Minibinder design against a Chryseobacterium DUF3887 protein

The target was a DUF3887 domain-containing protein from an unclassified Chryseobacterium.

Target sequence: MKYNIIILTAFLLLNCSFNSTRKNKEEDKIDAENITKQFYSILNKSDTRELYQLFGEKFFNITSKKQLEKMLYDISTECGSKVTNTKLKKWETFVSNGTDSRSEYVLLYIVQRNIKNTEEKITLEKENGNIKIVGYDVTLAK

Starting binder sequence: VHPPGELHFSLPTPSEFEALIQEMLAADSDEERLRILDAFLAAQPAQMREELAAVAQKELRKRQ

All structures and outcomes here were computed, so statements about affinity are predictions rather than measurements.

Round 1. L7M+T13S altered two loop residues of the starting binder, the first baseline. Leu7 had rested against the target's Glu78 and Leu140, and Thr13 against its Thr123. The pair was expected to reduce affinity and was dropped. The variant could not be placed reliably on the target. Both swaps removed a branched side chain, which may have loosened the fit.

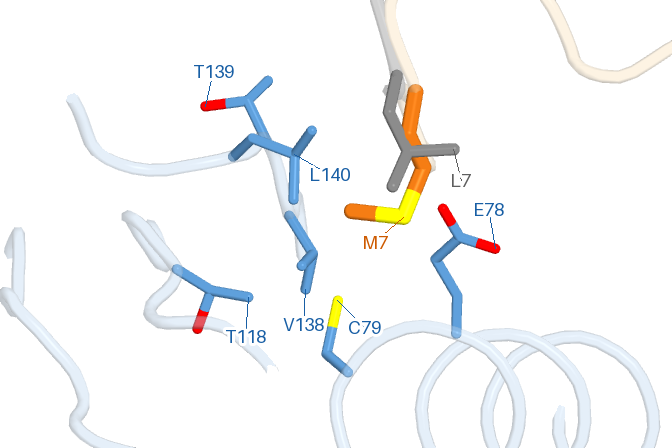
L7M near target Glu78, Cys79 and Leu140, with the old side chain gray, the new one orange and target residues blue. These views use one predicted model apiece and draw its polar contacts as dashes; the description keeps to bonds found in a majority of the models.

Round 2. P14L+E51H replaced Pro14, which lay in the binder's first helix against target Lys58, Ile62 and Val134, and Glu51, which met target Gln67 from the third helix. Affinity was expected to fall, so the baseline stayed. No dependable complex emerged. Proline's compact, rigid ring may have suited that spot better than leucine, though the histidine could also have been responsible.

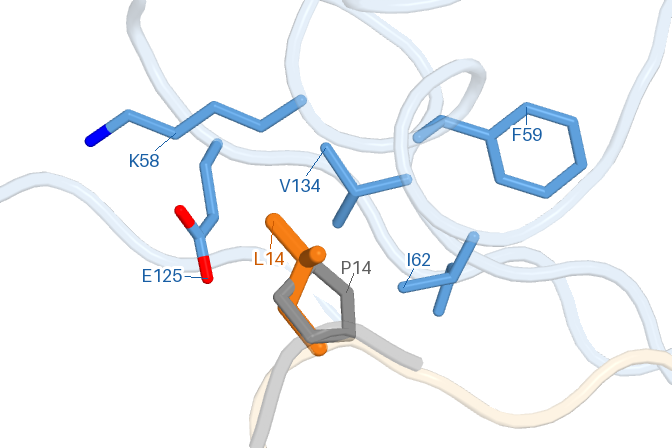
P14L with target Lys58, Ile62 and Val134.

Round 3. L7F+F9L exchanged an aliphatic and an aromatic side chain. Binder Leu7 had touched target Glu78 and Leu140, while Phe9, on the binder's strand, had covered target Met71, Asp74, Ile75, Glu78 and Val138. This combination was expected to enhance affinity and became the baseline. Phe7 now reached target Asp74, Ile75, Glu78, Cys79 and Leu140. Leu9 kept Met71 and the backbone hydrogen bond to Val138. The ring probably filled the space between the target's helix and strand better from position 7, with the smaller leucine making room.

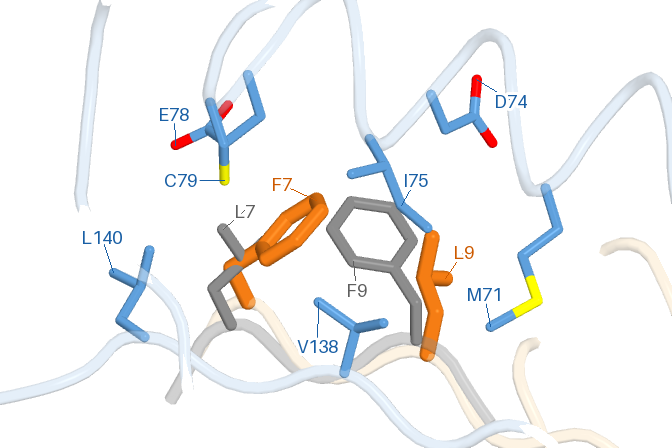
L7F+F9L with target Met71, Ile75, Glu78, Cys79 and Leu140.

Round 4. F7D+L9I+M48Q+L52F changed binder Phe7 and Leu9, with their contacts around target Ile75 and Met71, along with Met48 beside target Gln67 and Leu52, which grazed target Ile62. A large reduction in affinity was expected, and the set was discarded. Its binding position was uncertain. Aspartate was a plausible culprit, since it put a negative charge where a ring had met nonpolar side chains and the acidic Glu78.

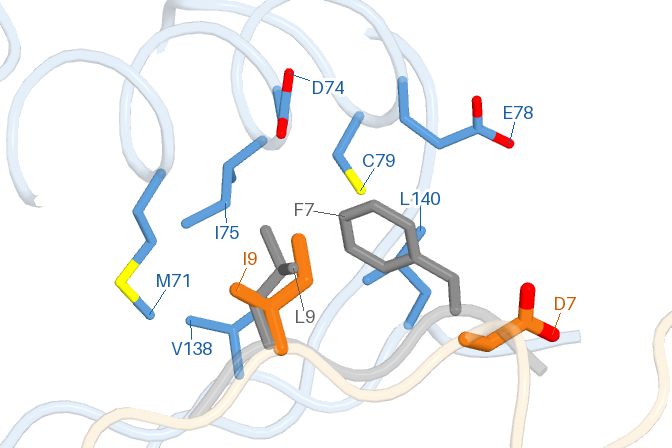
F7D+L9I with target Met71, Ile75, Glu78 and Leu140.

Round 5. In H2P+M48D, binder His2 had made no lasting contact with the target, and Met48 had leaned on target Gln67. The swaps were expected to enhance affinity, and both entered the baseline. Pro2 stayed clear of the target, Asp48 still met Gln67, and binder Leu11 gained target Leu68. A short polar side chain may have let the binder settle closer, but the contacts did not show which swap helped.

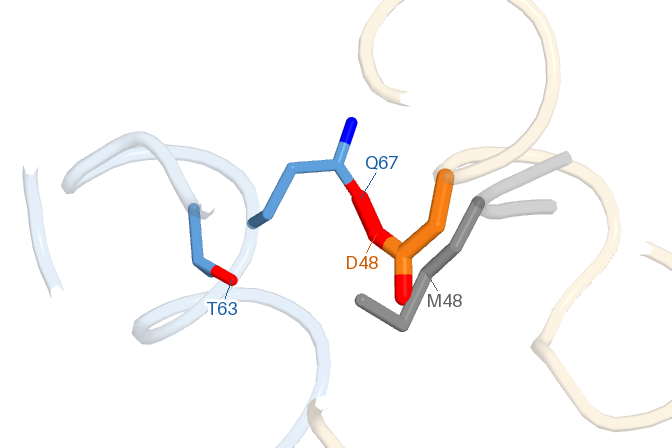
M48D with target Thr63 and Gln67.

Round 6. L11I+P14L+Q47F+L52F included binder Leu11, which sat among target Phe59, Thr63, Leu68 and Met71 and hydrogen-bonded through its backbone to Tyr136. Binder Pro14 had met target Lys58, Ile62 and Val134, while Gln47 and Leu52 only brushed target Gln67 and Ile62, respectively. Expected affinity dropped sharply, and the baseline held. There was no trustworthy complex to inspect. Isoleucine branches closer to the backbone than leucine and may have fitted the hydrophobic patch poorly, although P14L had also featured in an earlier loss.

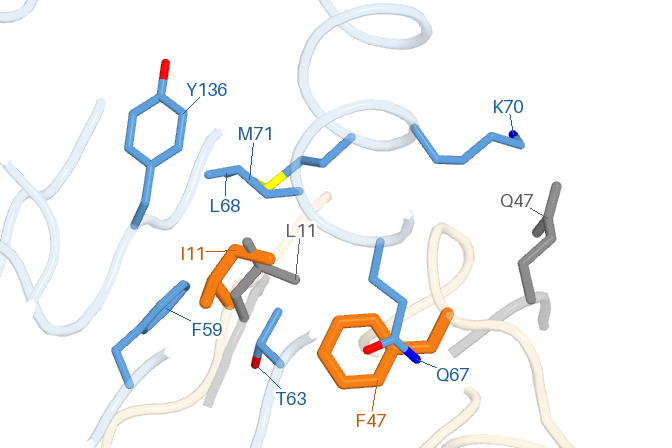
L11I+Q47F with target Phe59, Thr63, Gln67, Leu68 and Met71.

Round 7. T13D+F17Y+E51S+L52A replaced binder Thr13, next to target Thr123, and Phe17 and Leu52, respectively against and at the fringe of target Ile62. Binder Glu51 had touched target Gln67 and, in this baseline, hydrogen-bonded to Ser64. These swaps were expected to reduce affinity greatly and were not kept. The arrangement of the chains was unresolved. Serine may have been too short to reach Ser64, and the surface facing Ile62 became less hydrophobic.

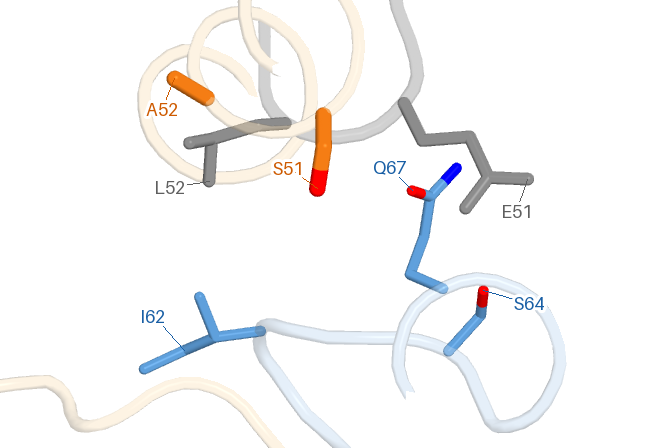
E51S+L52A laid onto the baseline pose, with target Ile62, Ser64 and Gln67.

Round 8. L9S+P12F changed binder Leu9, then touching target Met71 and Asp74, and Pro12, which skimmed target Ile62, Thr63 and Val134. The expected result was a steep loss of affinity, leaving the baseline in place. No credible binding position was found. Serine offered Met71 little nonpolar surface, and replacing proline with a bulky residue may have disturbed the loop after the binder's strand.

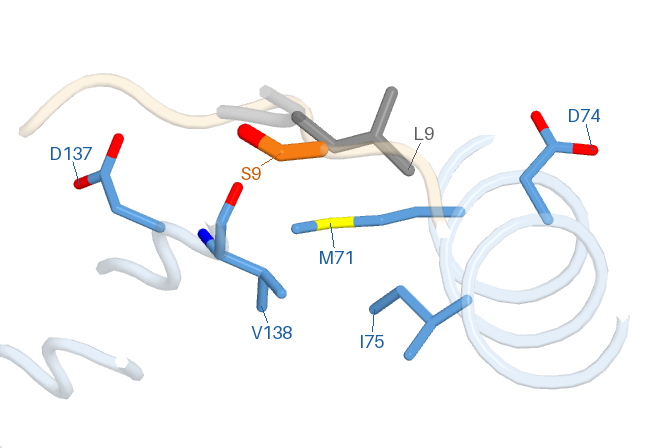
L9S laid onto the baseline pose, with target Met71, Asp74 and Val138.

Round 9. L9Y+Q47F put rings in place of binder Leu9, against target Met71 and Asp74, and Gln47, in marginal contact with target Gln67. The pair was expected to reduce affinity and was set aside. Tyr9 kept leucine's contacts and added a hydrogen bond to Asp74, and Phe47 lay against target Thr63 and Gln67. However, binder Leu11 lost target Leu68, and binder Asp48 lost Gln67. The added bulk may have nudged the binder out of its seat.

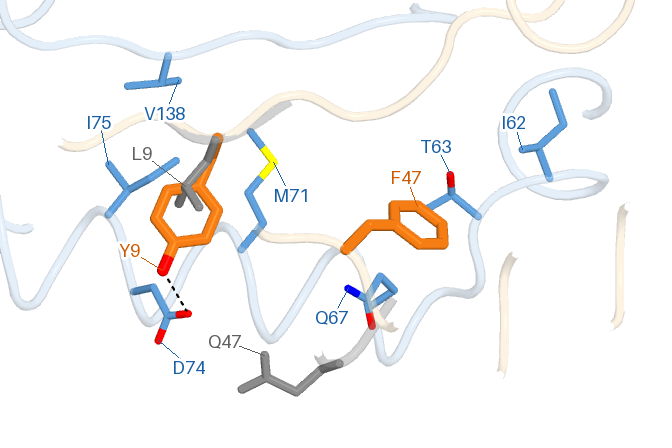
L9Y+Q47F with target Thr63, Gln67, Met71 and Asp74.

Round 10. E6K+F7L+S15M+E51D involved binder Glu6, which had no regular partner, and Ser15, which grazed target Glu125. Binder Phe7 had covered target Ile75, Glu78, Cys79 and Leu140, and Glu51 had engaged target Ser64 and Gln67. Lower affinity was expected, so nothing carried forward. Leu7 gave up Ile75 and Cys79, while Asp51 lost the Ser64 hydrogen bond and hardly reached Gln67. Lys6 found no partner, and Met15 only brushed target Glu104. The smaller side chains at 7 and 51 probably accounted for the loss.

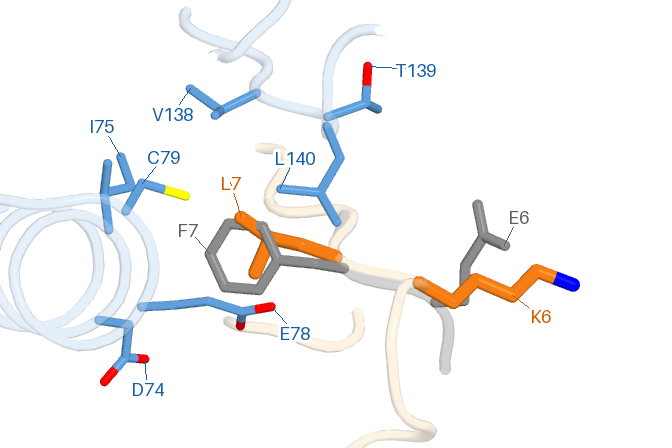
E6K+F7L with target Ile75, Glu78, Cys79 and Leu140.

Round 11. E6L+L9F+F17Q+Q47R altered the binder's unengaged Glu6, its Leu9 at target Met71 and Asp74, its Phe17 at target Ile62, and its Gln47 at the edge of target Gln67. Affinity was expected to suffer badly, and the baseline remained. The variant had no reliable placement. Rings at both 7 and 9 may have competed for space, and glutamine would have been a poor partner for the nonpolar Ile62.

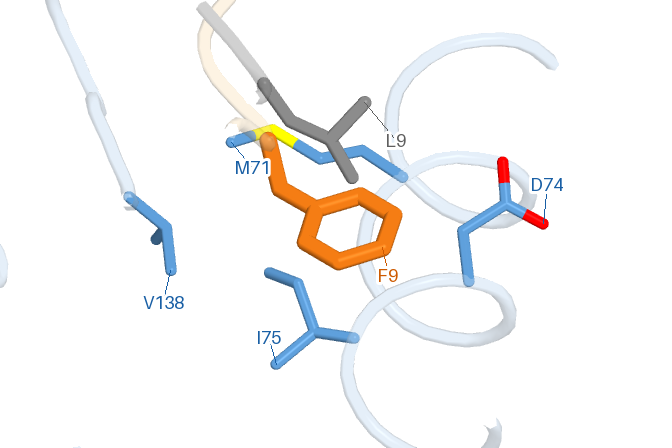
L9F laid onto the baseline pose, with target Met71, Asp74 and Ile75.

Round 12. E6S+L9A+D48S+E51K again replaced binder Glu6 and Leu9, together with Asp48, against target Gln67, and Glu51, at target Ser64 and Gln67. The set was expected to reduce affinity and was rejected. Ser6 grazed target Leu140, Ala9 touched Met71 and Ile75, Ser48 kept Gln67, and Phe7 regained Asp74. Lys51 moved to target Ile62 and Thr63 and hydrogen-bonded to the Phe60 backbone. Meanwhile binder Leu11 lost its backbone bond to target Tyr136, and Pro14 lost Ile62, suggesting a shift that weakened the strand pairing.

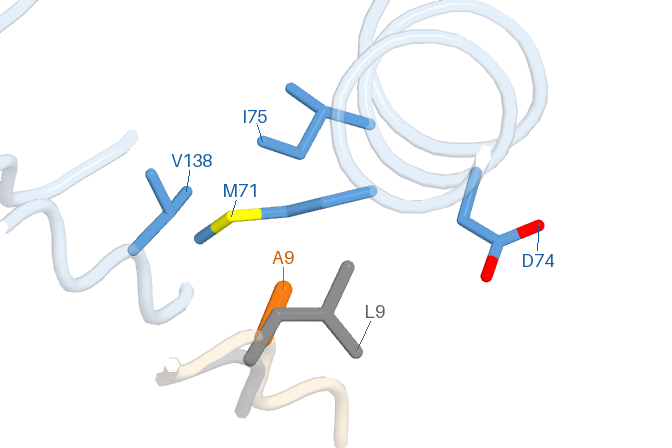
L9A with target Met71, Ile75 and Val138.

Round 13. F7L+L11V shrank binder Phe7, which spanned target Ile75, Glu78, Cys79 and Leu140, and Leu11, which lay among target Phe59, Thr63, Leu68 and Met71. A reduction in affinity was expected, and neither swap was retained. Leu7 again lost Ile75 and Cys79, and Val11 lost Leu68, Met71 and the backbone bond to Tyr136. Binder Pro12 took over target Ile62 from Pro14, and Asp48 left target Gln67. Both hydrophobic sites were probably underfilled.

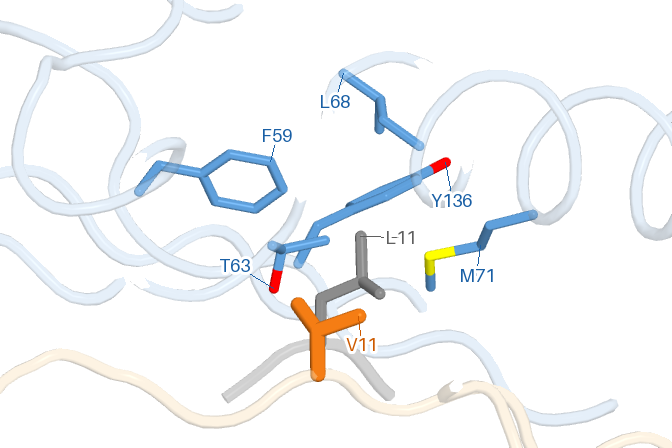
L11V with target Phe59, Thr63, Leu68, Met71 and Tyr136.

Round 14. H8F+T13Q+Q47Y+E51S changed binder His8 and Thr13, which met Thr139 and Thr123 on the target's strands. It also changed binder Gln47, just touching target Gln67, and Glu51, at target Ser64 and Gln67. The swaps were expected to reduce affinity substantially, so the baseline stood. No convincing complex formed. Loss of Glu51's hydrogen bond may have contributed, but the cause could not be isolated.

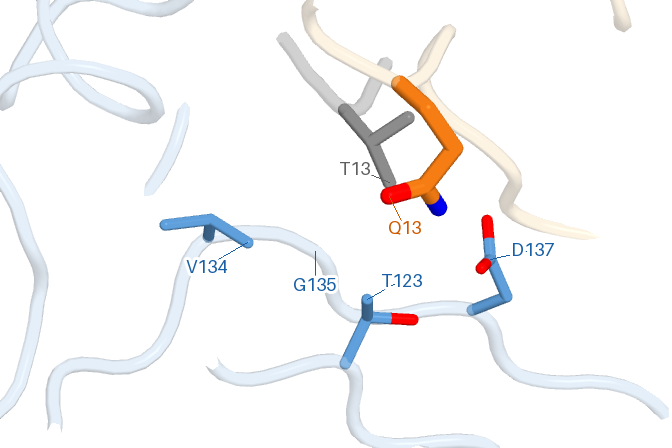
T13Q with target Thr123, Val134 and Asp137.

Round 15. F7Y+L11A+P12S+Q47E replaced binder Phe7 and Leu11, seated around target Ile75 and Phe59, respectively. Binder Pro12 had lightly touched target Ile62, Thr63 and Val134, and Gln47 had brushed target Gln67. Far weaker affinity was expected, and the variant was abandoned. Its position on the target was undetermined. Alanine probably left much of Leu11's patch empty, while tyrosine brought a hydroxyl into a largely nonpolar site.

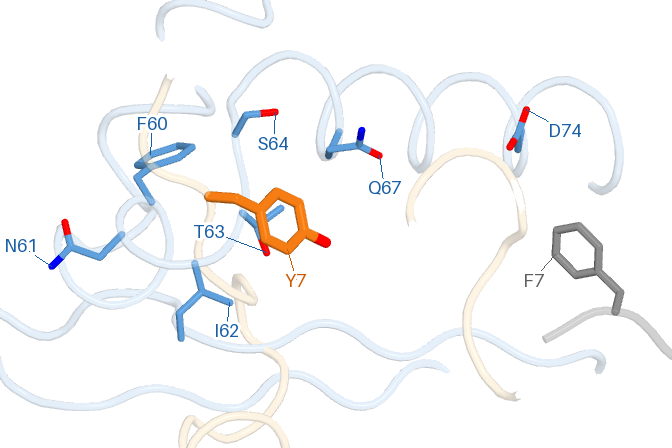
F7Y laid onto the baseline pose, with target Ile62, Thr63, Gln67 and Asp74.

Round 16. L37F+A43R+A46G+A54K changed Leu37 and Ala43 in the binder's second helix, Ala46 in the following loop and Ala54 in the third helix. None had been in consistent contact with the target. Together they were expected to enhance affinity greatly, and they formed the new baseline. The new side chains also stayed off the target, but binder Ser10 now rested against target Asp137, and Gln47 hydrogen-bonded to target Thr63 and Gln67. Contacts alone did not explain so large a gain. The swaps may have steadied the binder's fold or repositioned the loop, with glycine allowing an easier turn.

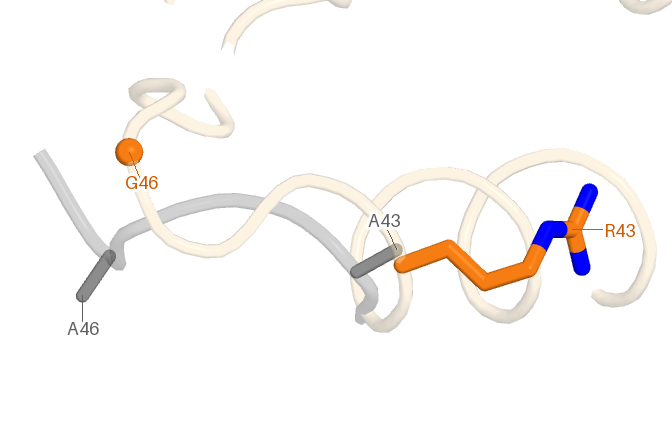
A43R+A46G with the old binder laid onto the new pose and no target residue close enough to draw.

Round 17. L9R+L52W replaced binder Leu9, against target Met71, and Leu52, which skimmed target Ile62. This pair was expected to reduce affinity and was not adopted. Arg9 kept Met71 and formed a salt bridge with target Asp74, and Trp52 lay against target Ile62 and Gln67. Yet binder Gln47 lost its hydrogen bonds to target Thr63 and Gln67, and Asp48 lost Gln67. As in round 9, larger side chains seemed to gain local contacts by displacing others.

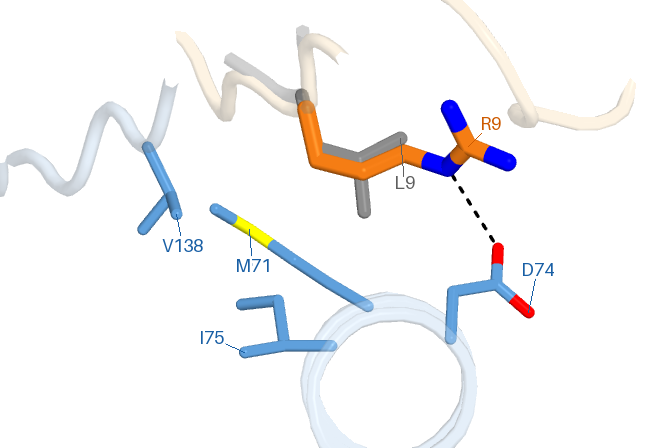
L9R with target Met71, Asp74 and Val138.

Round 18. E6D+F7H+P14D+E51D altered binder Glu6, now grazing target Leu140, and Phe7, on target Ile75, Glu78, Cys79 and Leu140. Binder Pro14 had met target Lys58 and Val134, and Glu51 target Ser64 and Gln67. Expected affinity fell heavily, and the baseline was kept. The complex could not be modelled with any certainty. Polar residues at 7 and 14 probably cost hydrophobic contact, and Asp51 had already fallen short of Ser64 in round 10.

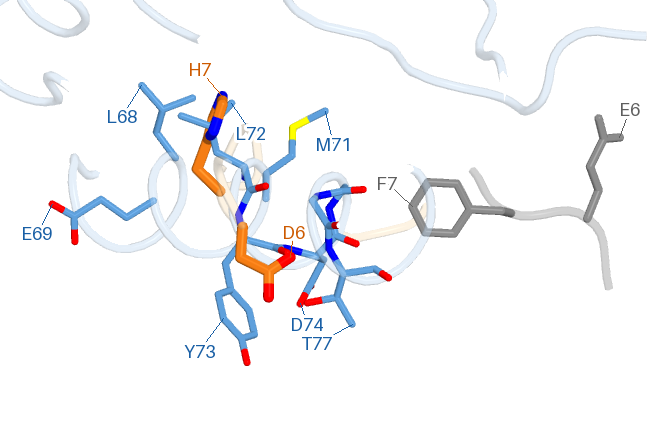
E6D+F7H laid onto the baseline pose, with target Met71, Asp74 and Ile75.

Round 19. F7Y+L9I added a hydroxyl to binder Phe7, in its site by target Ile75 and Cys79, and moved the branch of Leu9, beside target Met71. The swaps were expected to reduce affinity markedly and were dropped. Tyr7 hydrogen-bonded to the backbone of target Asp74 and Ile75 but lost its packing against Ile75. Ile9 kept leucine's contacts. Further off, binder Leu11 lost target Leu68 and its backbone bond to Tyr136, and Glu51 lost its bond to target Ser64. Accommodating the hydroxyl or the new branch may have levered the strand out of position.

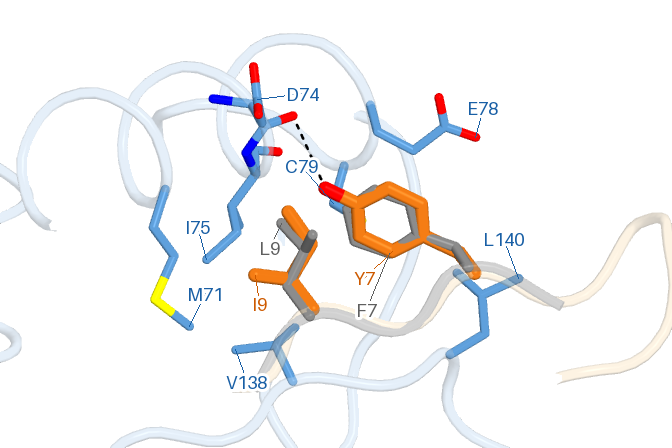
F7Y+L9I with target Met71, Asp74, Ile75, Cys79 and Val138.

The best design overall was the baseline from round 16, carrying H2P+L7F+F9L+L37F+A43R+A46G+M48D+A54K. Its interface was confidently predicted, and its expected affinity was far above that of the start.

Final binder sequence: VPPPGEFHLSLPTPSEFEALIQEMLAADSDEERLRIFDAFLARQPGQDREELAKVAQKELRKRQ

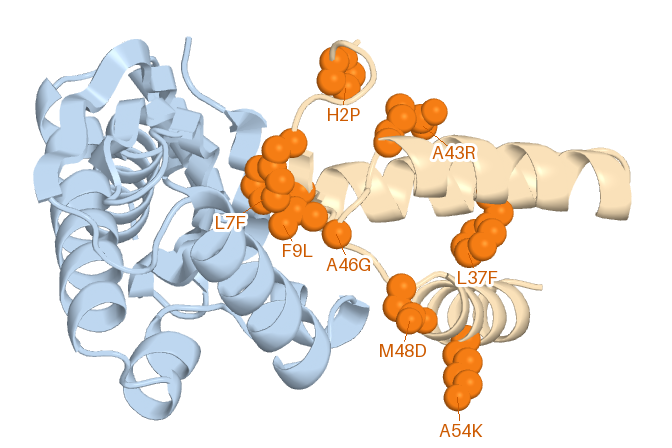
The final complex, with the target pale blue, the binder pale orange and side chains that differ from the start as orange spheres.

The predictions favored a binder strand paired with the target's strand, through backbone hydrogen bonds from binder Leu9 to target Val138 and from Leu11 to Tyr136. Binder His8 and Ser10 added hydrogen bonds to target Asp137. The preferred hydrophobic side chains were phenylalanine at 7, against target Ile75, Glu78, Cys79 and Leu140; leucine at 9, against Met71; and leucine at 11, among Phe59, Thr63, Leu68 and Met71. Beyond the strand, binder Pro12 and Phe17 covered target Ile62, Thr13 met Thr123, and Pro14 met Lys58 and Val134. The target's polar Thr63, Ser64 and Gln67 were best served by binder Gln47, Asp48 and Glu51, the last long enough to reach Ser64. The swaps away from the interface in round 16 were favored as a group.

The predictions disfavored designs with smaller or more polar residues at binder position 7, smaller or beta-branched residues at 11, or replacements for Pro14 or Glu51. They also disfavored added bulk at 9, 47 or 52, even when it brought a new hydrogen bond or salt bridge. Because every round combined swaps, these preferences for individual positions remained inferences.